Student: The target is a phage-associated protein from Candidatus Thiomargarita nelsonii.

Target sequence: MLNCYDVAKYFIAQIDEDAGDLVSNLKLQKLVYYAQGINLALSDQPLFPEALEAWIHGPVVPVLFHTYKRAGAIPPPGDMDFSIYCVQTREVLDEVYTVFGQFSAWKLYQMTHEEPPWKNTPVGHEISFEAMRDYFKTQVVT

Starting minibinder: HLSPEEKENIHRAKRILLILALLINILLAGGLTNEEKAKIVKQLKKFANDKDPEVKRLTRKLIAITEAGADPEALKGLRKEVEDYAGQL

Folding the sequences together gives this model.
């Protein structure tokens, strides 16, 4: 099982500054959130064990946020071991980055605030894996 | 009893259908520029040749609806088709 830093580093490694890609700390949290939600819907297993919480700015992995809170631009991850990411995981992460990484942090903020996992969780409280799994599953099986 | 290949094909199809549903939700929420819609179309083209004929058809339909101005009633109809196919898998 990956940890939340493994997932975040995968996204950070895809940032193409020459192409104008911008990924803030809060945008990174939303990409990590979508990756977890999609993985839970598809496999009934979390991609990483660390909890997401409902913050005013949207869903956040607190330990991950604090790791990057002082970076204006998130620095490249340094040495990466891509062998820890199986094919199925790479497919999910690549699609999340490609699809959701195209939206601004503001658009992702609006999207997550309209979705039940964040919306139905009191601010400062954990967004359960069940809430994420149930929401994302119902997008294709209701 | 499904082969490993059939299980992988179903898993891939469900993943793509989930992505389509989430993109339809974003389009229905409105407020996207023509540039943002064009980026969505560019992303969808990677699924437009999927080996699952229904994934291919639904993806191409979403591309066409989005290029025609993302009409909400057309999007709602397509959302239903995506849900129906996903429920069959």
């Amino acid at each position: 099982m990956l940890n939340c830093y493994d997932v975040a580093k995968y996204f950070i490694a895809q940032i193409d500054e020459d192409a104008g890609d911008l990924v803030s700390n809060l945008k990174l949290q939303k990409l990590v959130y979508y990756a977890q939600g999609i993985n839970l819907a598809l496999s009934d297993q979390p991609l990483f064990p660390e909890a997401l919480e409902a913050w005013i700015h949207g869903p956040v992995v607190p330990v991950l946020f604090h790791t990057y809170k002082r970076a204006g631009a998130i620095p490249p991850p340094g040495d990466m071991d891509f062998s820890i990411y199986c094919v199925q995981t790479r497919e999910v992460l690549d699609e999340v980055y490609t699809v959701f990484g195209q939206f601004s942090a503001w658009k992702l903020y609006q999207m997550t605030h309209e979705e039940p996992p964040w919306k139905n969780t009191p601010v400062g409280h954990e967004i359960s894996f069940e809430a994420m799994r149930d929401y994302f599953k119902t997008q294709v099986v209701t | 009893h499904l082969s490993p290949e059939e299980k992988e094909n179903i898993h891939r199809a469900k993943r793509i259908l989930l992505i389509l549903a989430l993109l339809i939700n974003i389009l229905l929420a409105g407020g996207l520029t023509n540039e943002e819609k064009a980026k969505i179309v560019k992303q969808l083209k990677k699924f437009a040749n999927d080996k699952d004929p229904e994934v291919k058809r639904l993806t191409r339909k979403l591309i066409a609806i989005t290029e025609a101005g993302a009409d909400p009633e057309a999007l709602k109809g397509l959302r239903k088709e995506v849900e129906d196919y996903a429920g069959q898998l």

Tutor: All structures and binding outcomes here are computed predictions, not measurements.

Student: Would the binder bind better or worse after H11Q, L23M, L32E and G87E?

Tutor: Better, by prediction, and all four carry forward. Met23 keeps leucine's contact with target Val99 and also reaches Phe103. Glu32 forms a salt bridge with target Lys107, where leucine only packed. Positions 11 and 87 still just graze the target. No single edit can take the credit.

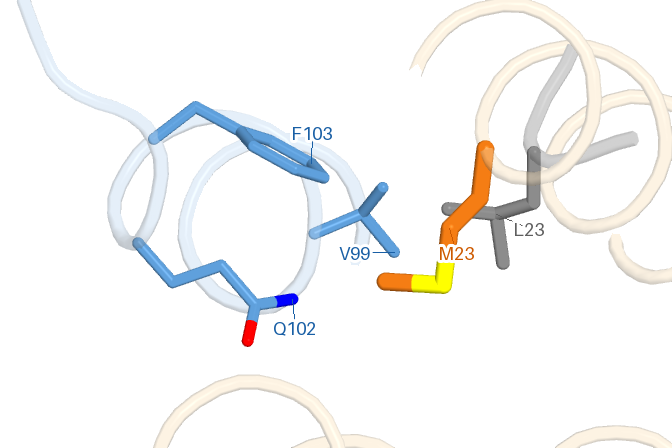
L23M beside target Val99, Gln102 and Phe103, with the old side chain gray, the new one orange and target residues blue. Here and below, any dashes link polar atoms that lie close in one sampled model; a bond that most other predictions lack is treated as absent in the text.

Student: Is binding lower or higher after A86M?

Tutor: Lower, as modelled, so Ala86 stays. Both side chains, in helix 4, rest against target Val140. Methionine may be too bulky there, but the contacts don't explain the loss.

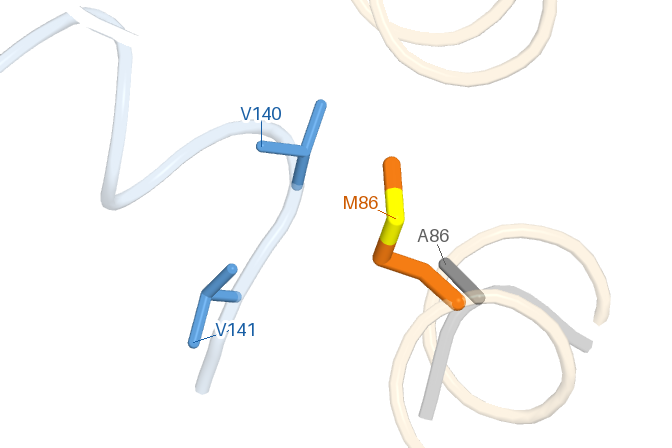
A86M with target Val140 and Val141.

Student: Does A29K do anything to binding?

Tutor: Yes, it is predicted to strengthen it greatly, giving the best design so far. Ala29, in helix 1, hardly reached target Lys107 and Met111. Lysine's long, positive side chain forms a salt bridge with target Glu115 and a hydrogen bond to Tyr135, which probably drive the gain. The binder also shifts, bringing its Ile19, Ala21 and Leu22 against target Thr98, Val141 and Val99, respectively.

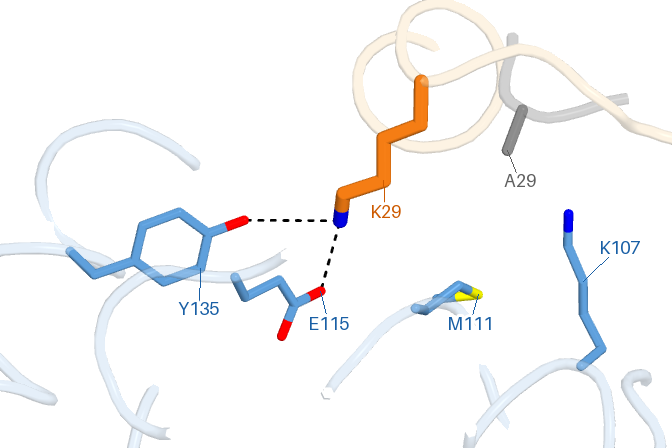
A29K with target Lys107, Met111, Glu115 and Tyr135.

Student: Could E87G weaken the interaction?

Tutor: Yes, a large drop is predicted, so Glu87 stays. It only brushed target Thr142, and glycine scarcely meets Val140 and Val141, so local contacts explain little. The binder moves and loses the packing its Ile19, Ala21 and Leu22 had gained. Glycine might loosen helix 4, though that is uncertain.

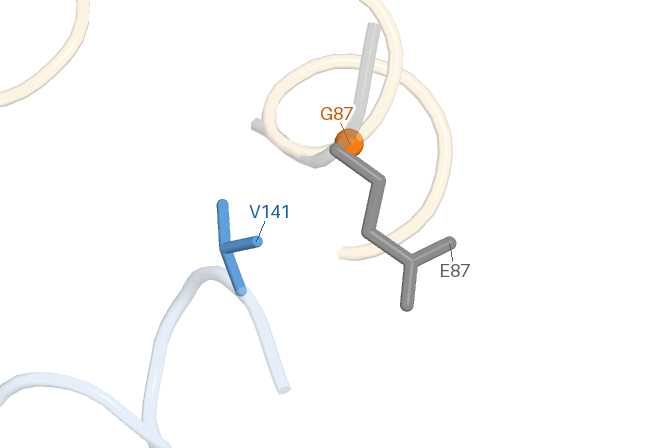
E87G near target Val141, with the old binder laid onto the new pose.

Student: Would binding be better or worse after K29Y?

Tutor: Much worse, the prediction says, and lysine is kept. Tyrosine lies against target Gln110, Met111 and Glu114, but the links to Glu115 and Tyr135 vanish and the pose changes. An uncharged ring apparently cannot replace the positive charge.

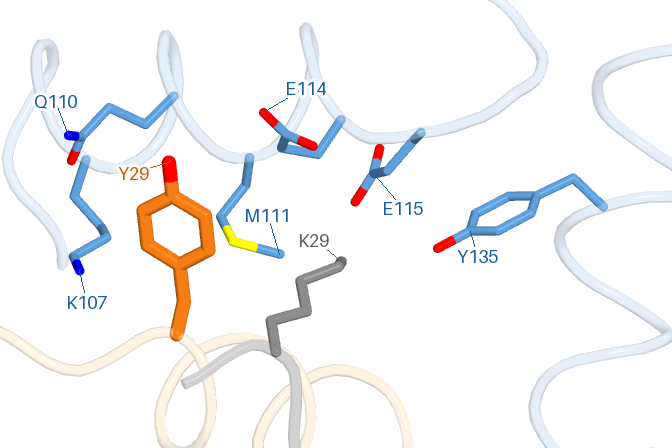
K29Y with target Lys107, Gln110, Met111, Glu114, Glu115 and Tyr135.

Student: Is binding lower or higher with L22N, I40T, R79L and E87N?

Tutor: Far lower by prediction, with no reliable pose, so none is kept. Leu22 sat against target Ile38, Val99 and Gln139, Ile40 against Phe103, and Arg79 hydrogen-bonded to the backbone of target Thr138 and Gln139. Putting polar groups on hydrophobic surfaces could be costly, but the blame can't be assigned.

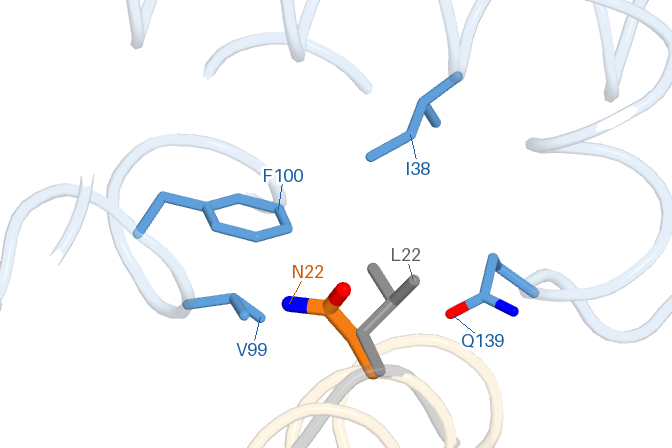
L22N with target Ile38, Val99, Phe100 and Gln139, the mutant laid onto the earlier design's pose.

Student: Do E6D, K29R, E32L and E87A change binding at all?

Tutor: Not really; they are predicted to be neutral together, and aren't adopted. Arg29 preserves lysine's bonds to target Glu115 and Tyr135, suggesting either positive residue can serve. Leu32 gives up the salt bridge to target Lys107, while Asp6 and Ala87 make no lasting contact. Neither Glu32 nor Glu87 seems essential in this combination.

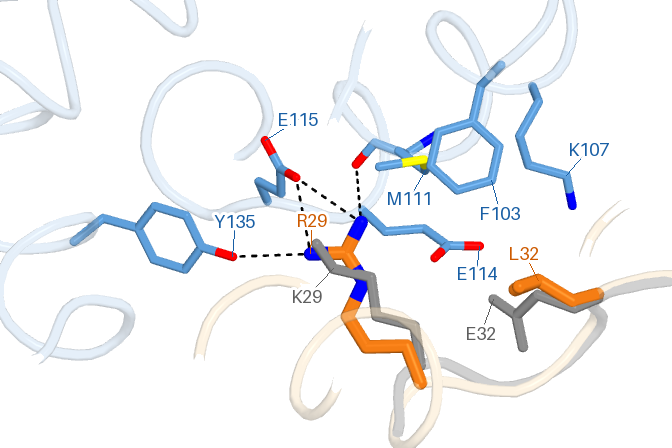
K29R and E32L with target Phe103, Lys107, Met111, Glu114, Glu115 and Tyr135.

Student: Could R79P weaken the interaction?

Tutor: Yes, sharply in the prediction, so Arg79 remains. Its hydrogen bonds to the backbone of target Thr138 and Gln139 disappear, and the binder shifts, pulling its Ile19 off target Thr98 and Val99. Proline lacks a backbone NH and may also distort helix 4.

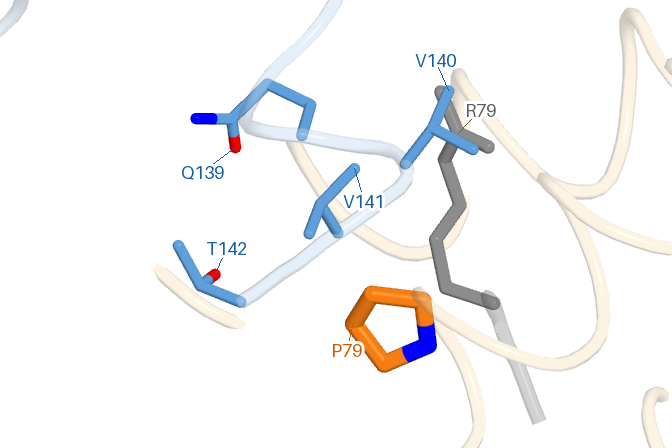
R79P with target Gln139, Val140, Val141 and Thr142, the old binder laid onto the new pose.

Student: Better or worse after Q11R?

Tutor: Neither; predicted binding is similar, and Gln11 stays. Glutamine had no consistent partner, and arginine only skims target Val87 and Glu91. A complementary charge probably adds little without forming a salt bridge.

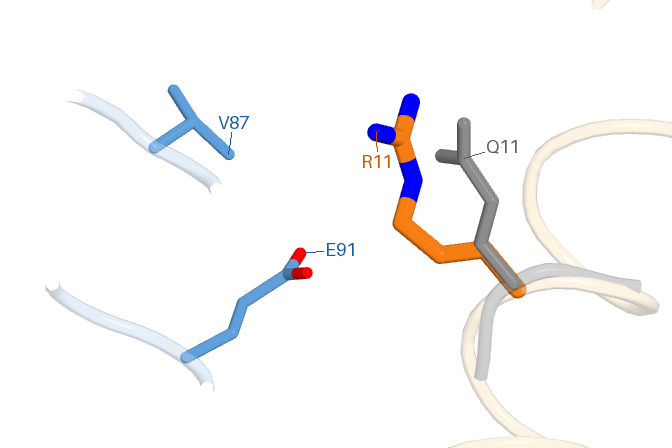
Q11R with target Val87 and Glu91.

Student: Is binding lower or higher after E36Q?

Tutor: Predicted lower, so Glu36 is retained. From helix 2, it packed against target Phe103 and formed a salt bridge with Lys107. Glutamine is similar in size but uncharged, and holds neither contact, so the negative charge likely matters.

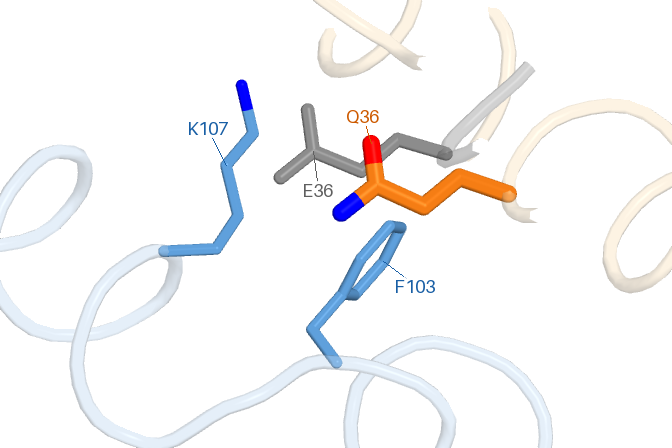
E36Q with target Phe103 and Lys107.

Student: Do L18M, N25E, K39E and E83R affect binding?

Tutor: Not appreciably, as computed, so the best design so far stands. Met18 extends beyond target Val140 to Leu42, Glu95 and Val141. Arg83 trades packing on target Val141 for a hydrogen bond to the backbone of Thr138. However, positions 25 and 39 lose their hydrogen bonds to target Gln139 and Gln102, respectively. Gains and losses may cancel.

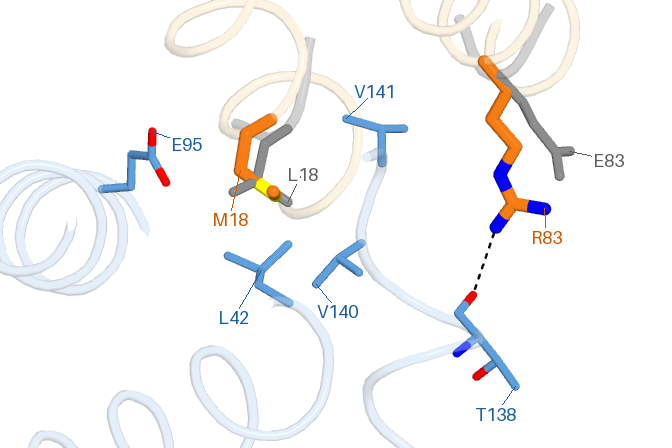
L18M and E83R with target Leu42, Glu95, Thr138, Val140 and Val141.

Student: Could M23L, K29A, E32L and E87G weaken the interaction?

Tutor: Yes, they are expected to weaken it greatly, and are dropped. They restore the starting sequence except for Gln11. Leu23 still meets target Val99, but the salt bridges from positions 29 and 32 are gone and the pose shifts. Losing Lys29 is a likely cause, although E87G alone also lowers predicted binding steeply.

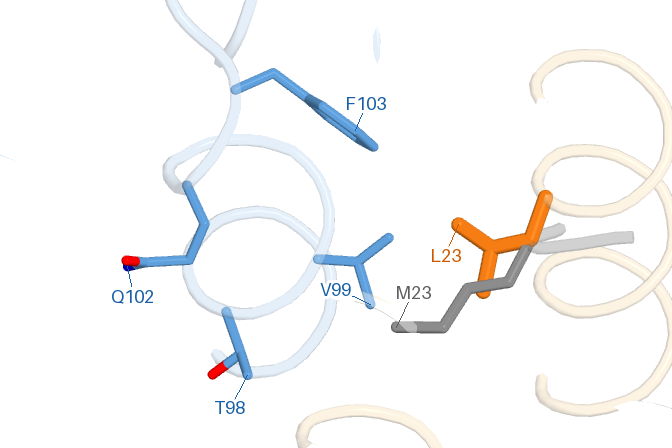
M23L with target Thr98, Val99, Gln102 and Phe103.

Student: Would binding be better or worse after A21N?

Tutor: Neither; the prediction is about level, and Ala21 stays. Asparagine keeps the contact with target Val141 and adds a hydrogen bond to the backbone of Gln139. Meanwhile, binder Arg79 loses its bonds to that stretch of backbone, so this looks like an exchange of donors.

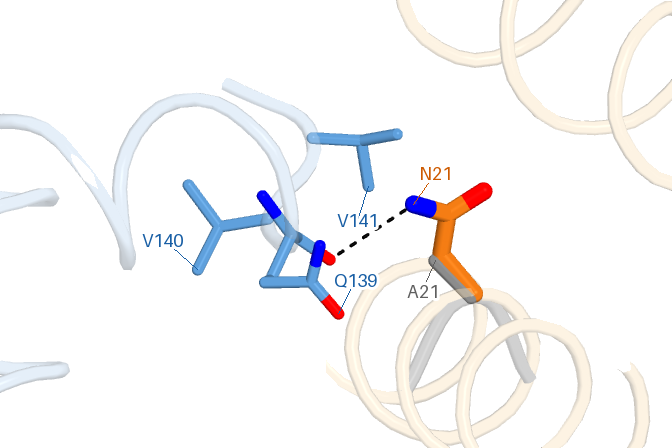
A21N with target Gln139, Val140 and Val141.

Student: Is binding lower or higher after I40F?

Tutor: Much lower, by prediction, so Ile40 is kept. Isoleucine packed against target Phe103, with a backbone hydrogen bond to Gln102. Phenylalanine touches both, plus Val99, but that bond is lost and binder Ile19 leaves target Thr98 and Val99. The larger ring probably crowds the binder out of position.

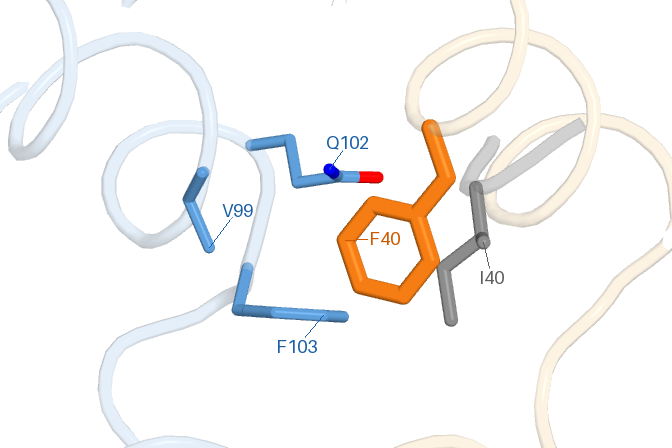
I40F with target Val99, Gln102 and Phe103.

Student: Do R15Y, E36Y, E83G and E87Y do anything to binding?

Tutor: Yes, predicted binding falls steeply and no pose is trustworthy, so none carries forward. The edits remove Arg15 from beside the target's acidic Glu91 and Glu95, Glu36 from its salt bridge with target Lys107, and Glu83 from target Val141. Position 87 was peripheral. Lost charge pairing may contribute, but the effects can't be separated.

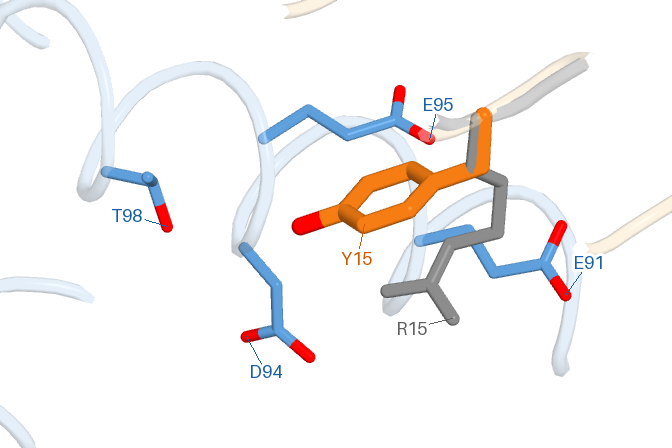
R15Y with target Glu91, Asp94, Glu95 and Thr98, the mutant laid onto the earlier design's pose.

Student: Could R15Y, I26Y, Q43S and R79K weaken the interaction?

Tutor: Yes, considerably in the prediction, and they are set aside. Ile26 nestled against target Phe100, Phe103 and Met111. Tyr26 hydrogen-bonds to target Tyr34 and Glu115 but leaves both phenylalanines. In the shifted pose, Tyr15 loses target Glu91, Ser43 meets target Val99, and Lys79 lacks arginine's hydrogen bonds. The new bonds apparently don't compensate, though no single cause is isolated.

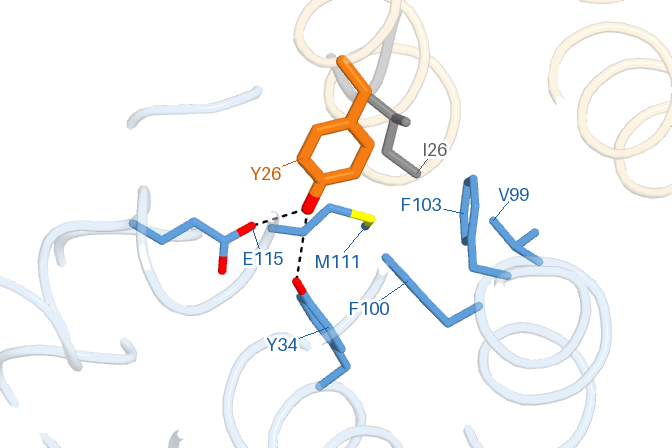
I26Y with target Tyr34, Val99, Phe100, Phe103, Met111 and Glu115.

Student: Better or worse after L18T, E32L, K37L and E87G?

Tutor: Neither; predicted binding is similar, so they aren't adopted. Thr18 still touches target Val140 and adds a hydrogen bond to the backbone of Val141. Leu32 swaps the salt bridge with target Lys107 for packing on Phe103. Leu37 and Gly87 have no stable contacts. Glycine's penalty at 87 thus seems to depend on the surrounding sequence, and the contacts don't show why.

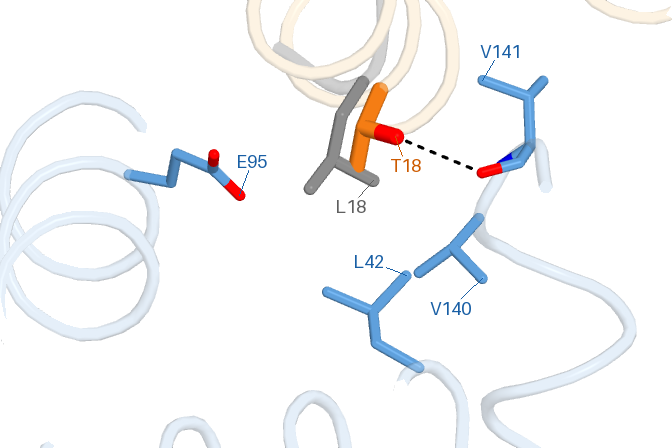
L18T with target Leu42, Glu95, Val140 and Val141.

Student: Which design is best overall?

Tutor: The mutant carrying H11Q, L23M, A29K, L32E and G87E. It is predicted to bind far better than the start, with a confidently modelled interface.

Final sequence: HLSPEEKENIQRAKRILLILALMINILLKGGETNEEKAKIVKQLKKFANDKDPEVKRLTRKLIAITEAGADPEALKGLRKEVEDYAEQL

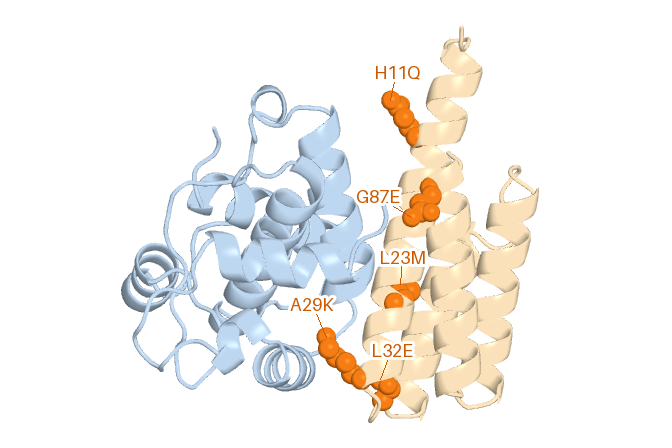
The final complex, with the target pale blue, the binder pale orange and side chains that differ from the start as orange spheres.

Student: What does this target want from a binder?

Tutor: The predictions favor a hydrophobic center bordered by matched charges. Binder Ile19, Leu22, Met23, Ile26 and Ile40 cover the patch around target Val99, Phe100 and Phe103, although only position 40 is tested alone. The clearest preferences are a long, positive side chain at 29 for target Glu115 and Tyr135, and a negative one at 36 for target Lys107. Binder Arg15 sits by target Glu91 and Glu95, while binder Asn25 and Arg79 supply hydrogen bonds around target Gln139. Positions 11 and 21 accept the substitutions tried, as do 18 and 32 in combinations.

The predictions argue against alanine or tyrosine at 29, removing the charge at 36, extra bulk at 40 or 86, proline at 79, and glycine introduced alone at 87.